User: The target is ubiquitin-related modifier 1 from leotiomyceta fungi, and the design is an 86-residue minibinder. Where does it sit?

Target: MSLTIPITVDFSGGLEMLFSNKRRHSLSIPALFTEEKDGKGEGEGEGEEEDKGKPVTIAFLVDYLCKNFMKDPRSDLFVLDGHIRPGILVLINEADWELEGEETYEIQAGDNILFVSTLHGG

Starting binder: QEFKIGLLLFEAELEQIEKYSDDEDIREKFAILFDRFLDIAERFNNSSDEEEKKKLYEEALEIYFKLRKIYIEFLKREREKEKKNQ

Modelled complex:
Amino acid sequence: MSLTIPITVDFSGGLEMLFSNKRRHSLSIPALFTEEKDGKGEGEGEGEEEDKGKPVTIAFLVDYLCKNFMKDPRSDLFVLDGHIRPGILVLINEADWELEGEETYEIQAGDNILFVSTLHGG
Amino acid sequence: QEFKIGLLLFEAELEQIEKYSDDEDIREKFAILFDRFLDIAERFNNSSDEEEKKKLYEEALEIYFKLRKIYIEFLKREREKEKKNQ
């Protein structure tokens, strides 16, 4: 049984064009994720070890959005060097993400997350 | 117009700082940086020189981060005031 959490993701400032020209996305995302490692599952050595995964964060969500919902090859308008592109505002339940832990914020069921591009540049 | 959302954002942020901050230094610093951001945005939007636009974008980004730093510090101080009032 996979545990998922419901969230809402909004895009603005032109970012919606990268995501099917759709502003609001109601998503059911995994509640946990497993880190990708060199080689592969290093926990296999212990046999019955439970891979419970880690609570999903904004960092997970950003990568998840790029991999599952972005068809446009211009991903650098959203993510640059593995991080949200400079100039994109991130609001978590209307609070600036810099007050909530940025990429490390653990996403909660019912969260509303808004991404706004403030610097249209080319 | 390029930078439109950034301009609206920083205008609203300046209004919040002017209304609620008791630190005149951060208000003045933010206002000066916002004026520079406005100038850069105007010059960017009126330029047809791609090298000039690239430089202006880089300048805008530097100012963007300075404005963001000031505003986040303002928000942290406002959170601290609210905790004292509880």

Model: It covers the target's R85 to L89, D96 to E100 and V116 to H120, mainly using its first and third helices. Every structure and binding outcome here is computed, not measured.

User: With that design as the template, what does I5D do? The binder's I5 rests against the target's V116 and T118.

Model: This candidate is predicted to bind far worse. D5 touches only the target's G13, so losing the nonpolar contact probably costs affinity in this setting.

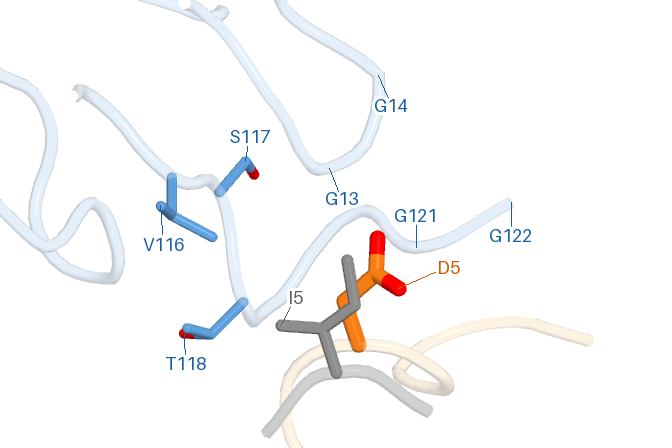
I5D near the target's G13, V116 and T118, with the old side chain gray, the new one orange and target residues blue. The close-ups each come from a single predicted structure, whose polar contacts are dashed; only those that persist from model to model count as bonds in the text.

User: What about E2F+I5D+F65Y? Besides I5's contacts, E2 meets the target's H120, and F65 its P86.

Model: A much weaker binder is expected. No reliable arrangement emerges, and I5D alone may account for that loss.

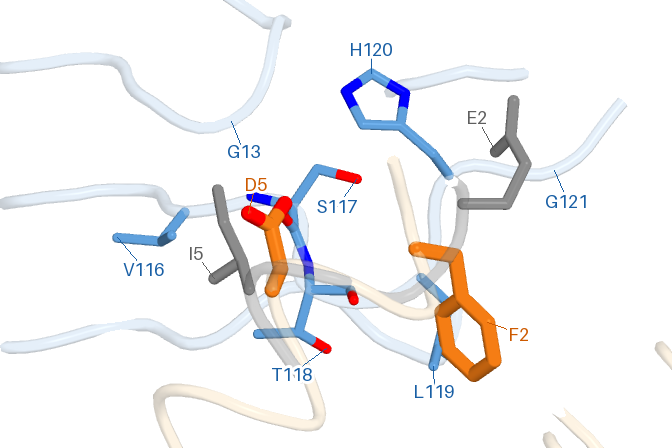
I5D and E2F overlaid on the template's pose, near the target's V116, T118 and H120.

User: And E2N+L61V+L75F? The old residues touch the target's H120, P86 and L99, respectively.

Model: The modelled interaction gets weaker. V61 and F75 keep their partners, while N2 only grazes H120 and G121. The binder's R68 and R79 lose salt bridges to the target's E98 and E100, a plausible cause that cannot be assigned to one change.

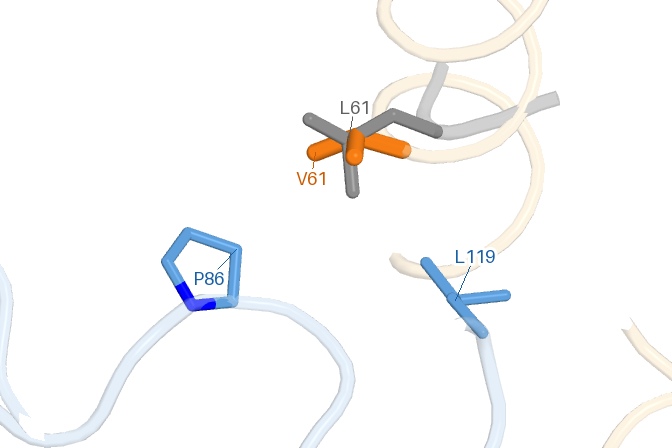
L61V beside the target's P86 and L119.

User: How does L9I+K29S fare? L9 lies against the target's L89, and K29 has no lasting target contact.

Model: It is expected to enhance affinity and becomes the template. I9 keeps L89, which the binder's Y64 and R68 now also reach, although I5 leaves V116. S29 stays clear of the target. Fuller burial of L89 may help, but neither change is tested alone.

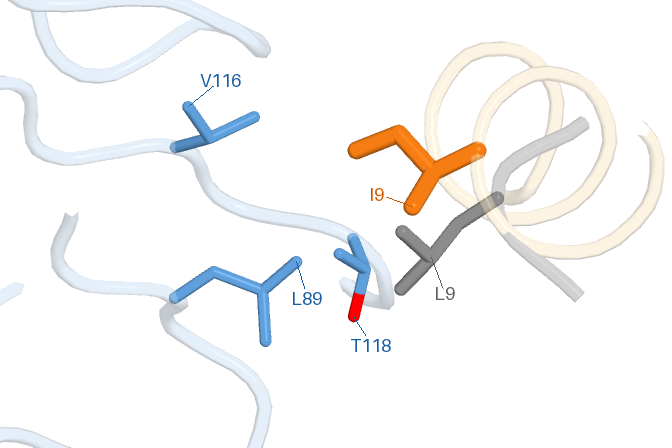
L9I with the target's L89, V116 and T118.

User: What of E2F+Y64H? E2 now brushes the target's H120 and G121, while Y64 contacts its G87, L89, T118 and L119.

Model: Predicted binding is far worse. F2 settles against H120 and G121, and the binder's F3 gains a backbone hydrogen bond to H120. H64 hydrogen-bonds to T118 but loses both leucines, so the new bonds may not repay the lost nonpolar contact.

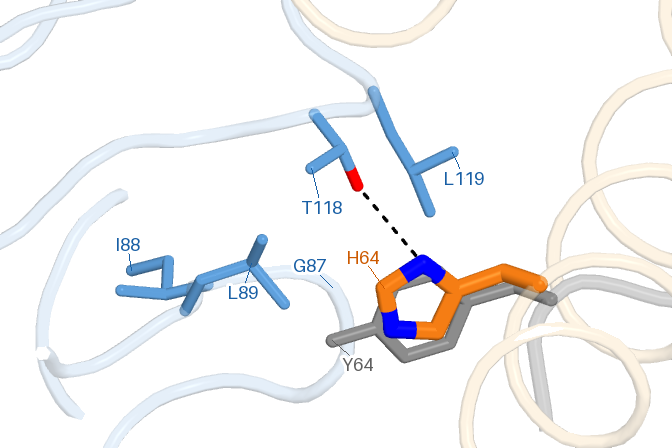
Y64H among the target's G87, L89, T118 and L119.

User: Suppose it is F3G+E15D+Y64H? F3, like Y64, touches the target's L119, and the binder's E15 has no regular partner.

Model: The modelled interaction becomes much weaker, with no dependable placement. Shrinking both aromatic residues could leave L119 poorly covered.

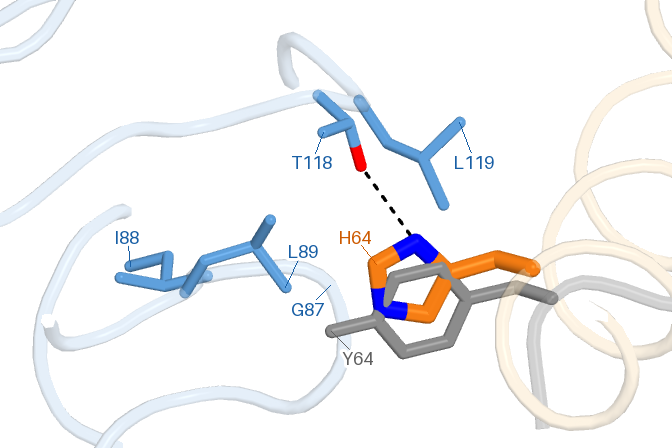
Y64H near the target's G87, T118 and L119.

User: And just F3G+Y64H, replacing those same neighbors of L119?

Model: This too is predicted to bind far worse, and its position is uncertain. The loss therefore does not require E15D.

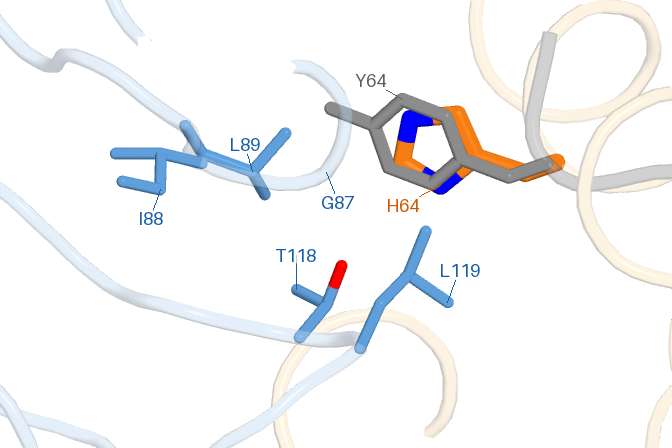
Y64H alongside the target's I88, L89 and L119.

User: What happens with Y64L+I72H? Y64 spans the target's G87, L89, T118 and L119, and I72 lies against its D96 and E98.

Model: The pair is expected to reduce affinity sharply. Without a trustworthy complex, contacts cannot explain it, though leucine lacks tyrosine's flat ring and hydroxyl.

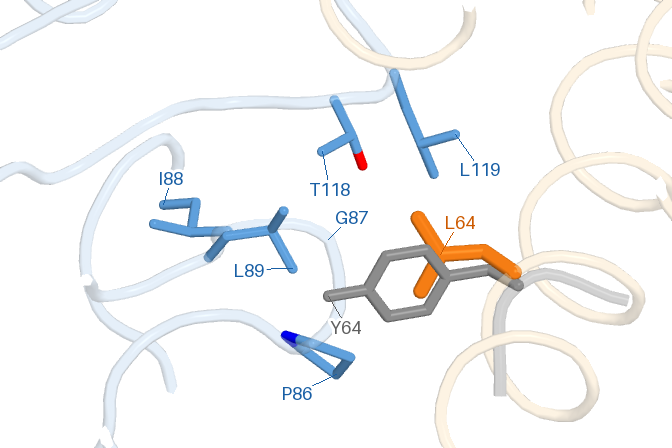
Y64L near the target's P86, G87 and L119.

User: How about G6A+I9L+Y64F? G6 has a backbone hydrogen bond with the target's T118, I9 touches L89, and Y64 has the same partners.

Model: This is expected to be a much weaker binder. A6 touches T118 without the hydrogen bond, L9 retains L89, and F64 keeps only G87 and L119. The binder's Y57 also loses its hydrogen bond to the target's R85. An added methyl or a missing hydroxyl might disturb the fit, but the effects are inseparable.

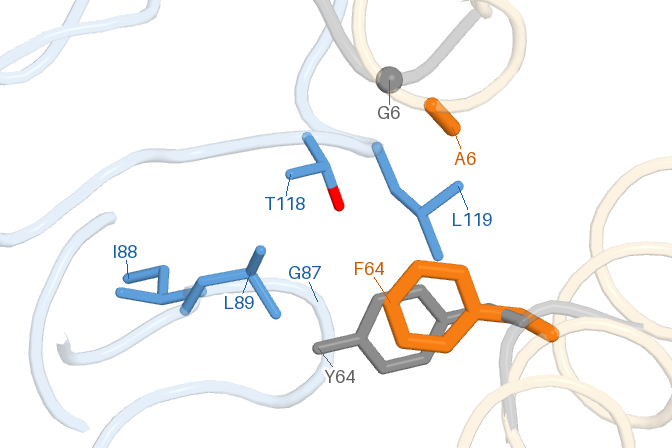
Y64F and G6A near the target's G87, L89, T118 and L119.

User: What does E2F do alone, given E2's light contact with the target's H120 and G121?

Model: The modelled interaction gets far weaker, and the binder has no convincing placement. E2's sparse contacts do not explain this, but E2F could have contributed to the earlier losses involving it.

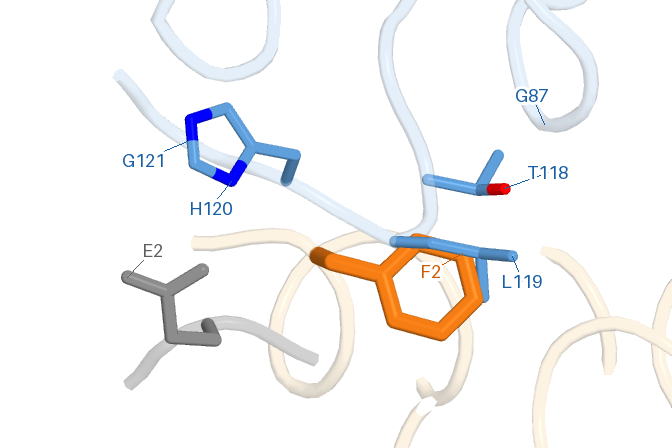
E2F overlaid on the template's pose, near the target's H120 and G121.

User: And I5D on this template, where I5 touches only the target's G13?

Model: Predicted affinity is about the same, so the template stays. D5 hydrogen-bonds to the target's S12 and G13 backbone and touches V116, while the binder's F10 reaches T118. With I5 already away from V116 and T118, there is probably less to lose than in the starting design.

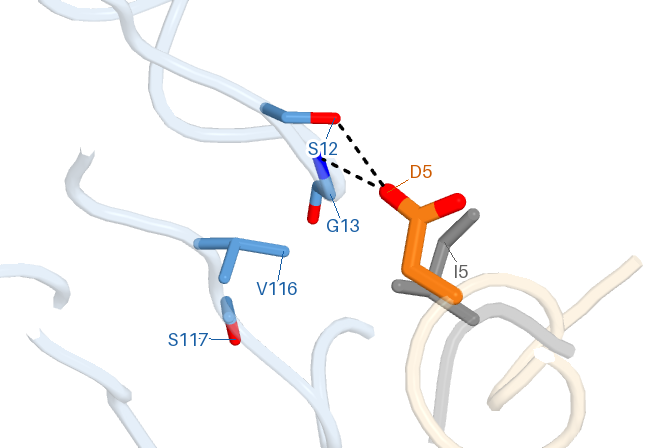
I5D beside the target's S12, G13 and V116.

User: What about F37A+K76R? F37, in the second helix, meets the target's L119, and K76 meets its L99.

Model: It is predicted to bind much worse and finds no settled position. Alanine could leave a gap beside L119, although K76R may also contribute.

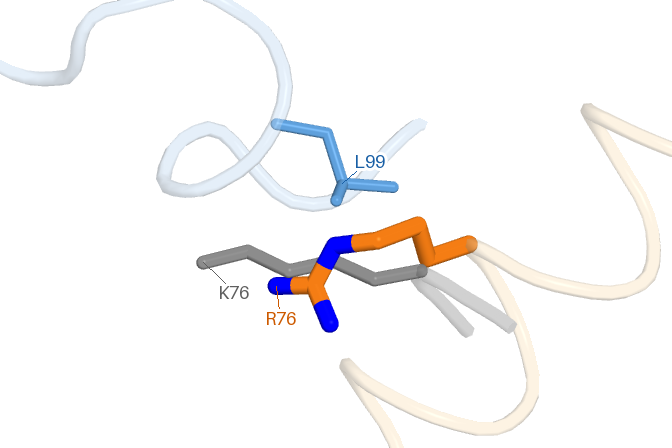
K76R next to the target's L99.

User: And K76R+R79Q? Both old residues touch the target's L99, and R79 also hydrogen-bonds to its backbone and forms a salt bridge with E100.

Model: Expected affinity falls steeply. R76 only skims E98 and L99, and Q79 hardly reaches L99. Neutral glutamine cannot keep the salt bridge, and the looser cover over L99 probably adds to the loss.

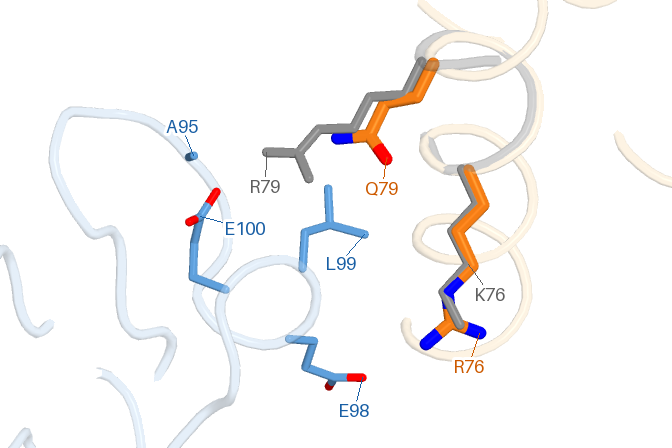
R79Q and K76R near the target's E98, L99 and E100.

User: What does Y64K do in place of the ring contacting the target's G87, L89, T118 and L119?

Model: A far weaker binder is predicted, with no reliable docking. This lone change shows that position 64 matters, probably because a flexible, charged chain suits this largely nonpolar patch poorly.

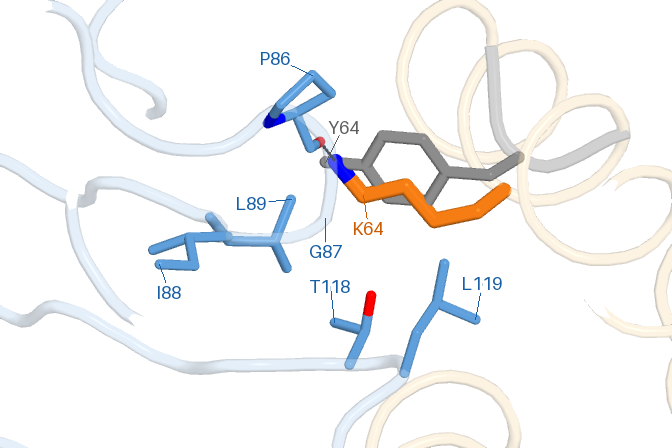
Y64K among the target's G87, L89, T118 and L119.

User: How does I5D+E13F+A60G fare? I5 touches the target's G13, while the binder's E13 and A60 have no steady partners.

Model: It is predicted to bind better and becomes the template. F13 lies against the target's L89 and L91, D5 hydrogen-bonds to the G13 backbone, and G60 grazes L119. The binder's F10 reaches L89 and T118, and Y64 hydrogen-bonds to the target's I88 backbone, although the Y57 bond to R85 and the F65 contact with P86 disappear. Since I5D alone is neutral here, extra cover over the leucines is a plausible, unproven cause.

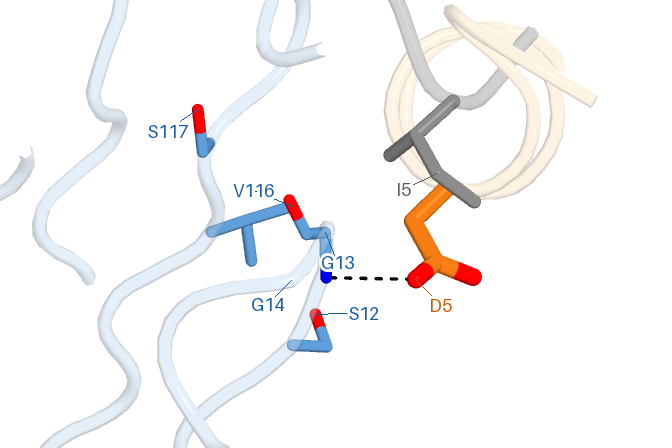
I5D with the target's S12, G13 and G14.

User: What of L75Q? L75 rests against the target's L99.

Model: The modelled interaction gets stronger, and this becomes the template. Q75 keeps L99, touches A95 and hydrogen-bonds to the backbone of the target's E94 and D96. Its amide likely satisfies backbone groups that leucine cannot.

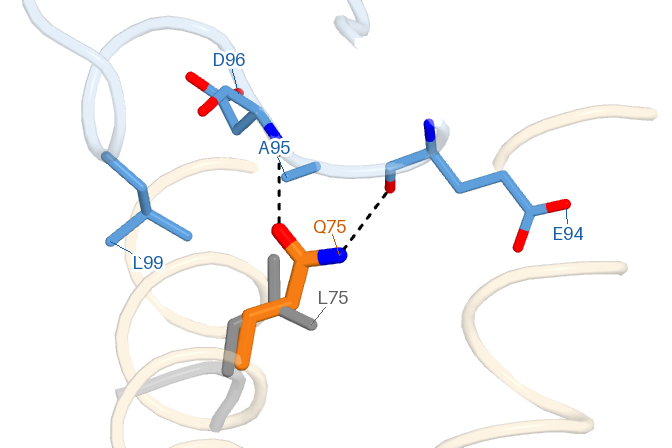
L75Q with the target's E94, A95, D96 and L99.

User: And F13H+Y57K? F13 covers the target's L89 and L91, and Y57 touches its L119.

Model: Expected affinity is essentially unchanged, and the template stays. H13 only brushes the leucines, while K57 keeps L119 and hydrogen-bonds to its backbone. A loss and a gain may cancel, or both may be small.

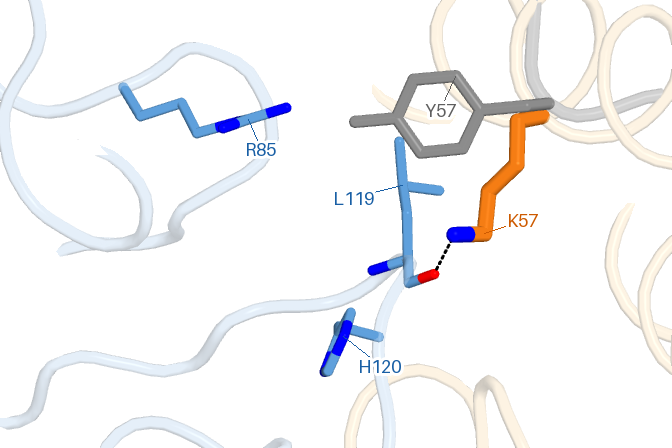
Y57K near the target's R85, L119 and H120.

User: What does K76M do to a lysine lying against the target's L99?

Model: It is predicted to bind about as well, so K76 remains. M76 keeps the contact, suggesting that an unbranched chain fitting against L99 matters more than charge.

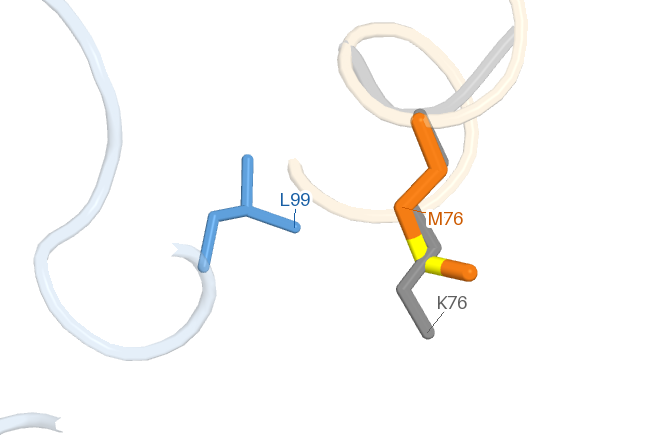
K76M beside the target's L99.

User: How about F10I+F37V? F10 touches the target's L89 and T118, and F37 its L119.

Model: This is expected to reduce affinity greatly. Neither new residue stays in contact with the target. The binder's I9 also loses L89, L61 loses P86, and Y64 loses its bond to I88. The shorter, branched side chains probably cannot fill the space the rings occupied.

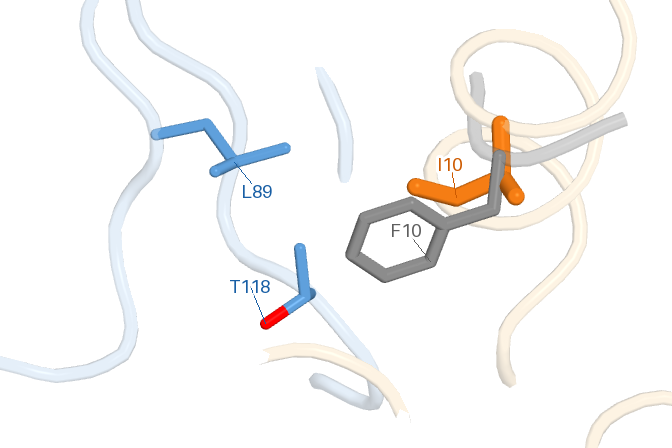
F10I near the target's L89 and T118.

User: Which design is best overall?

Model: The template carrying I5D+L9I+E13F+K29S+A60G+L75Q. It is predicted to bind far better than the start, with a confidently modelled interface.

Final binder: QEFKDGLLIFEAFLEQIEKYSDDEDIRESFAILFDRFLDIAERFNNSSDEEEKKKLYEEGLEIYFKLRKIYIEFQKREREKEKKNQ

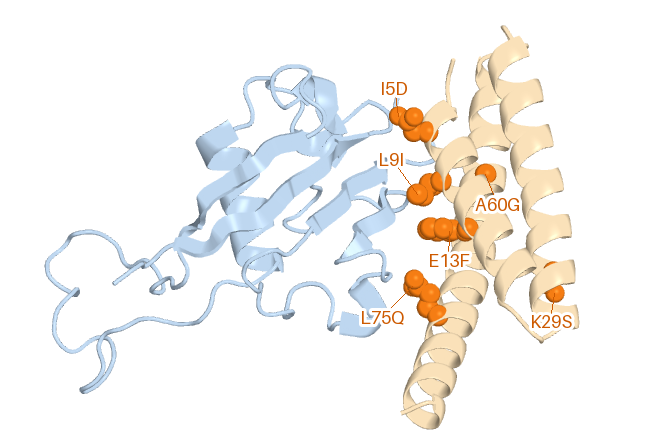
The whole final complex, with the target pale blue, the binder pale orange and side chains differing from the start as orange spheres.

User: What does this target want from a binder?

Model: The predictions favor broad nonpolar cover over its leucines. The binder's I9, F10 and F13 cover the target's L89, while F3, F37, Y57 and L61 surround L119. Position 64 favors tyrosine, with its ring against G87, L89 and T118 and a hydrogen bond to the I88 backbone.

Along the target's acidic stretch, they favor the binder's R68 paired with D96, E98 and E102, and R79 with E100. Glutamine at 75 supplies hydrogen bonds to the target's backbone, and lysine or methionine at 76 fits against L99. Aspartate at 5, near the target's S12, G13 and R23, is tolerated only in the later templates.

They disfavor phenylalanine at 2 and lysine at 64. On evidence from combined changes, they also argue against other replacements of Y64, shrinking F3, F10 or F37, enlarging G6, and pairing K76R with R79Q.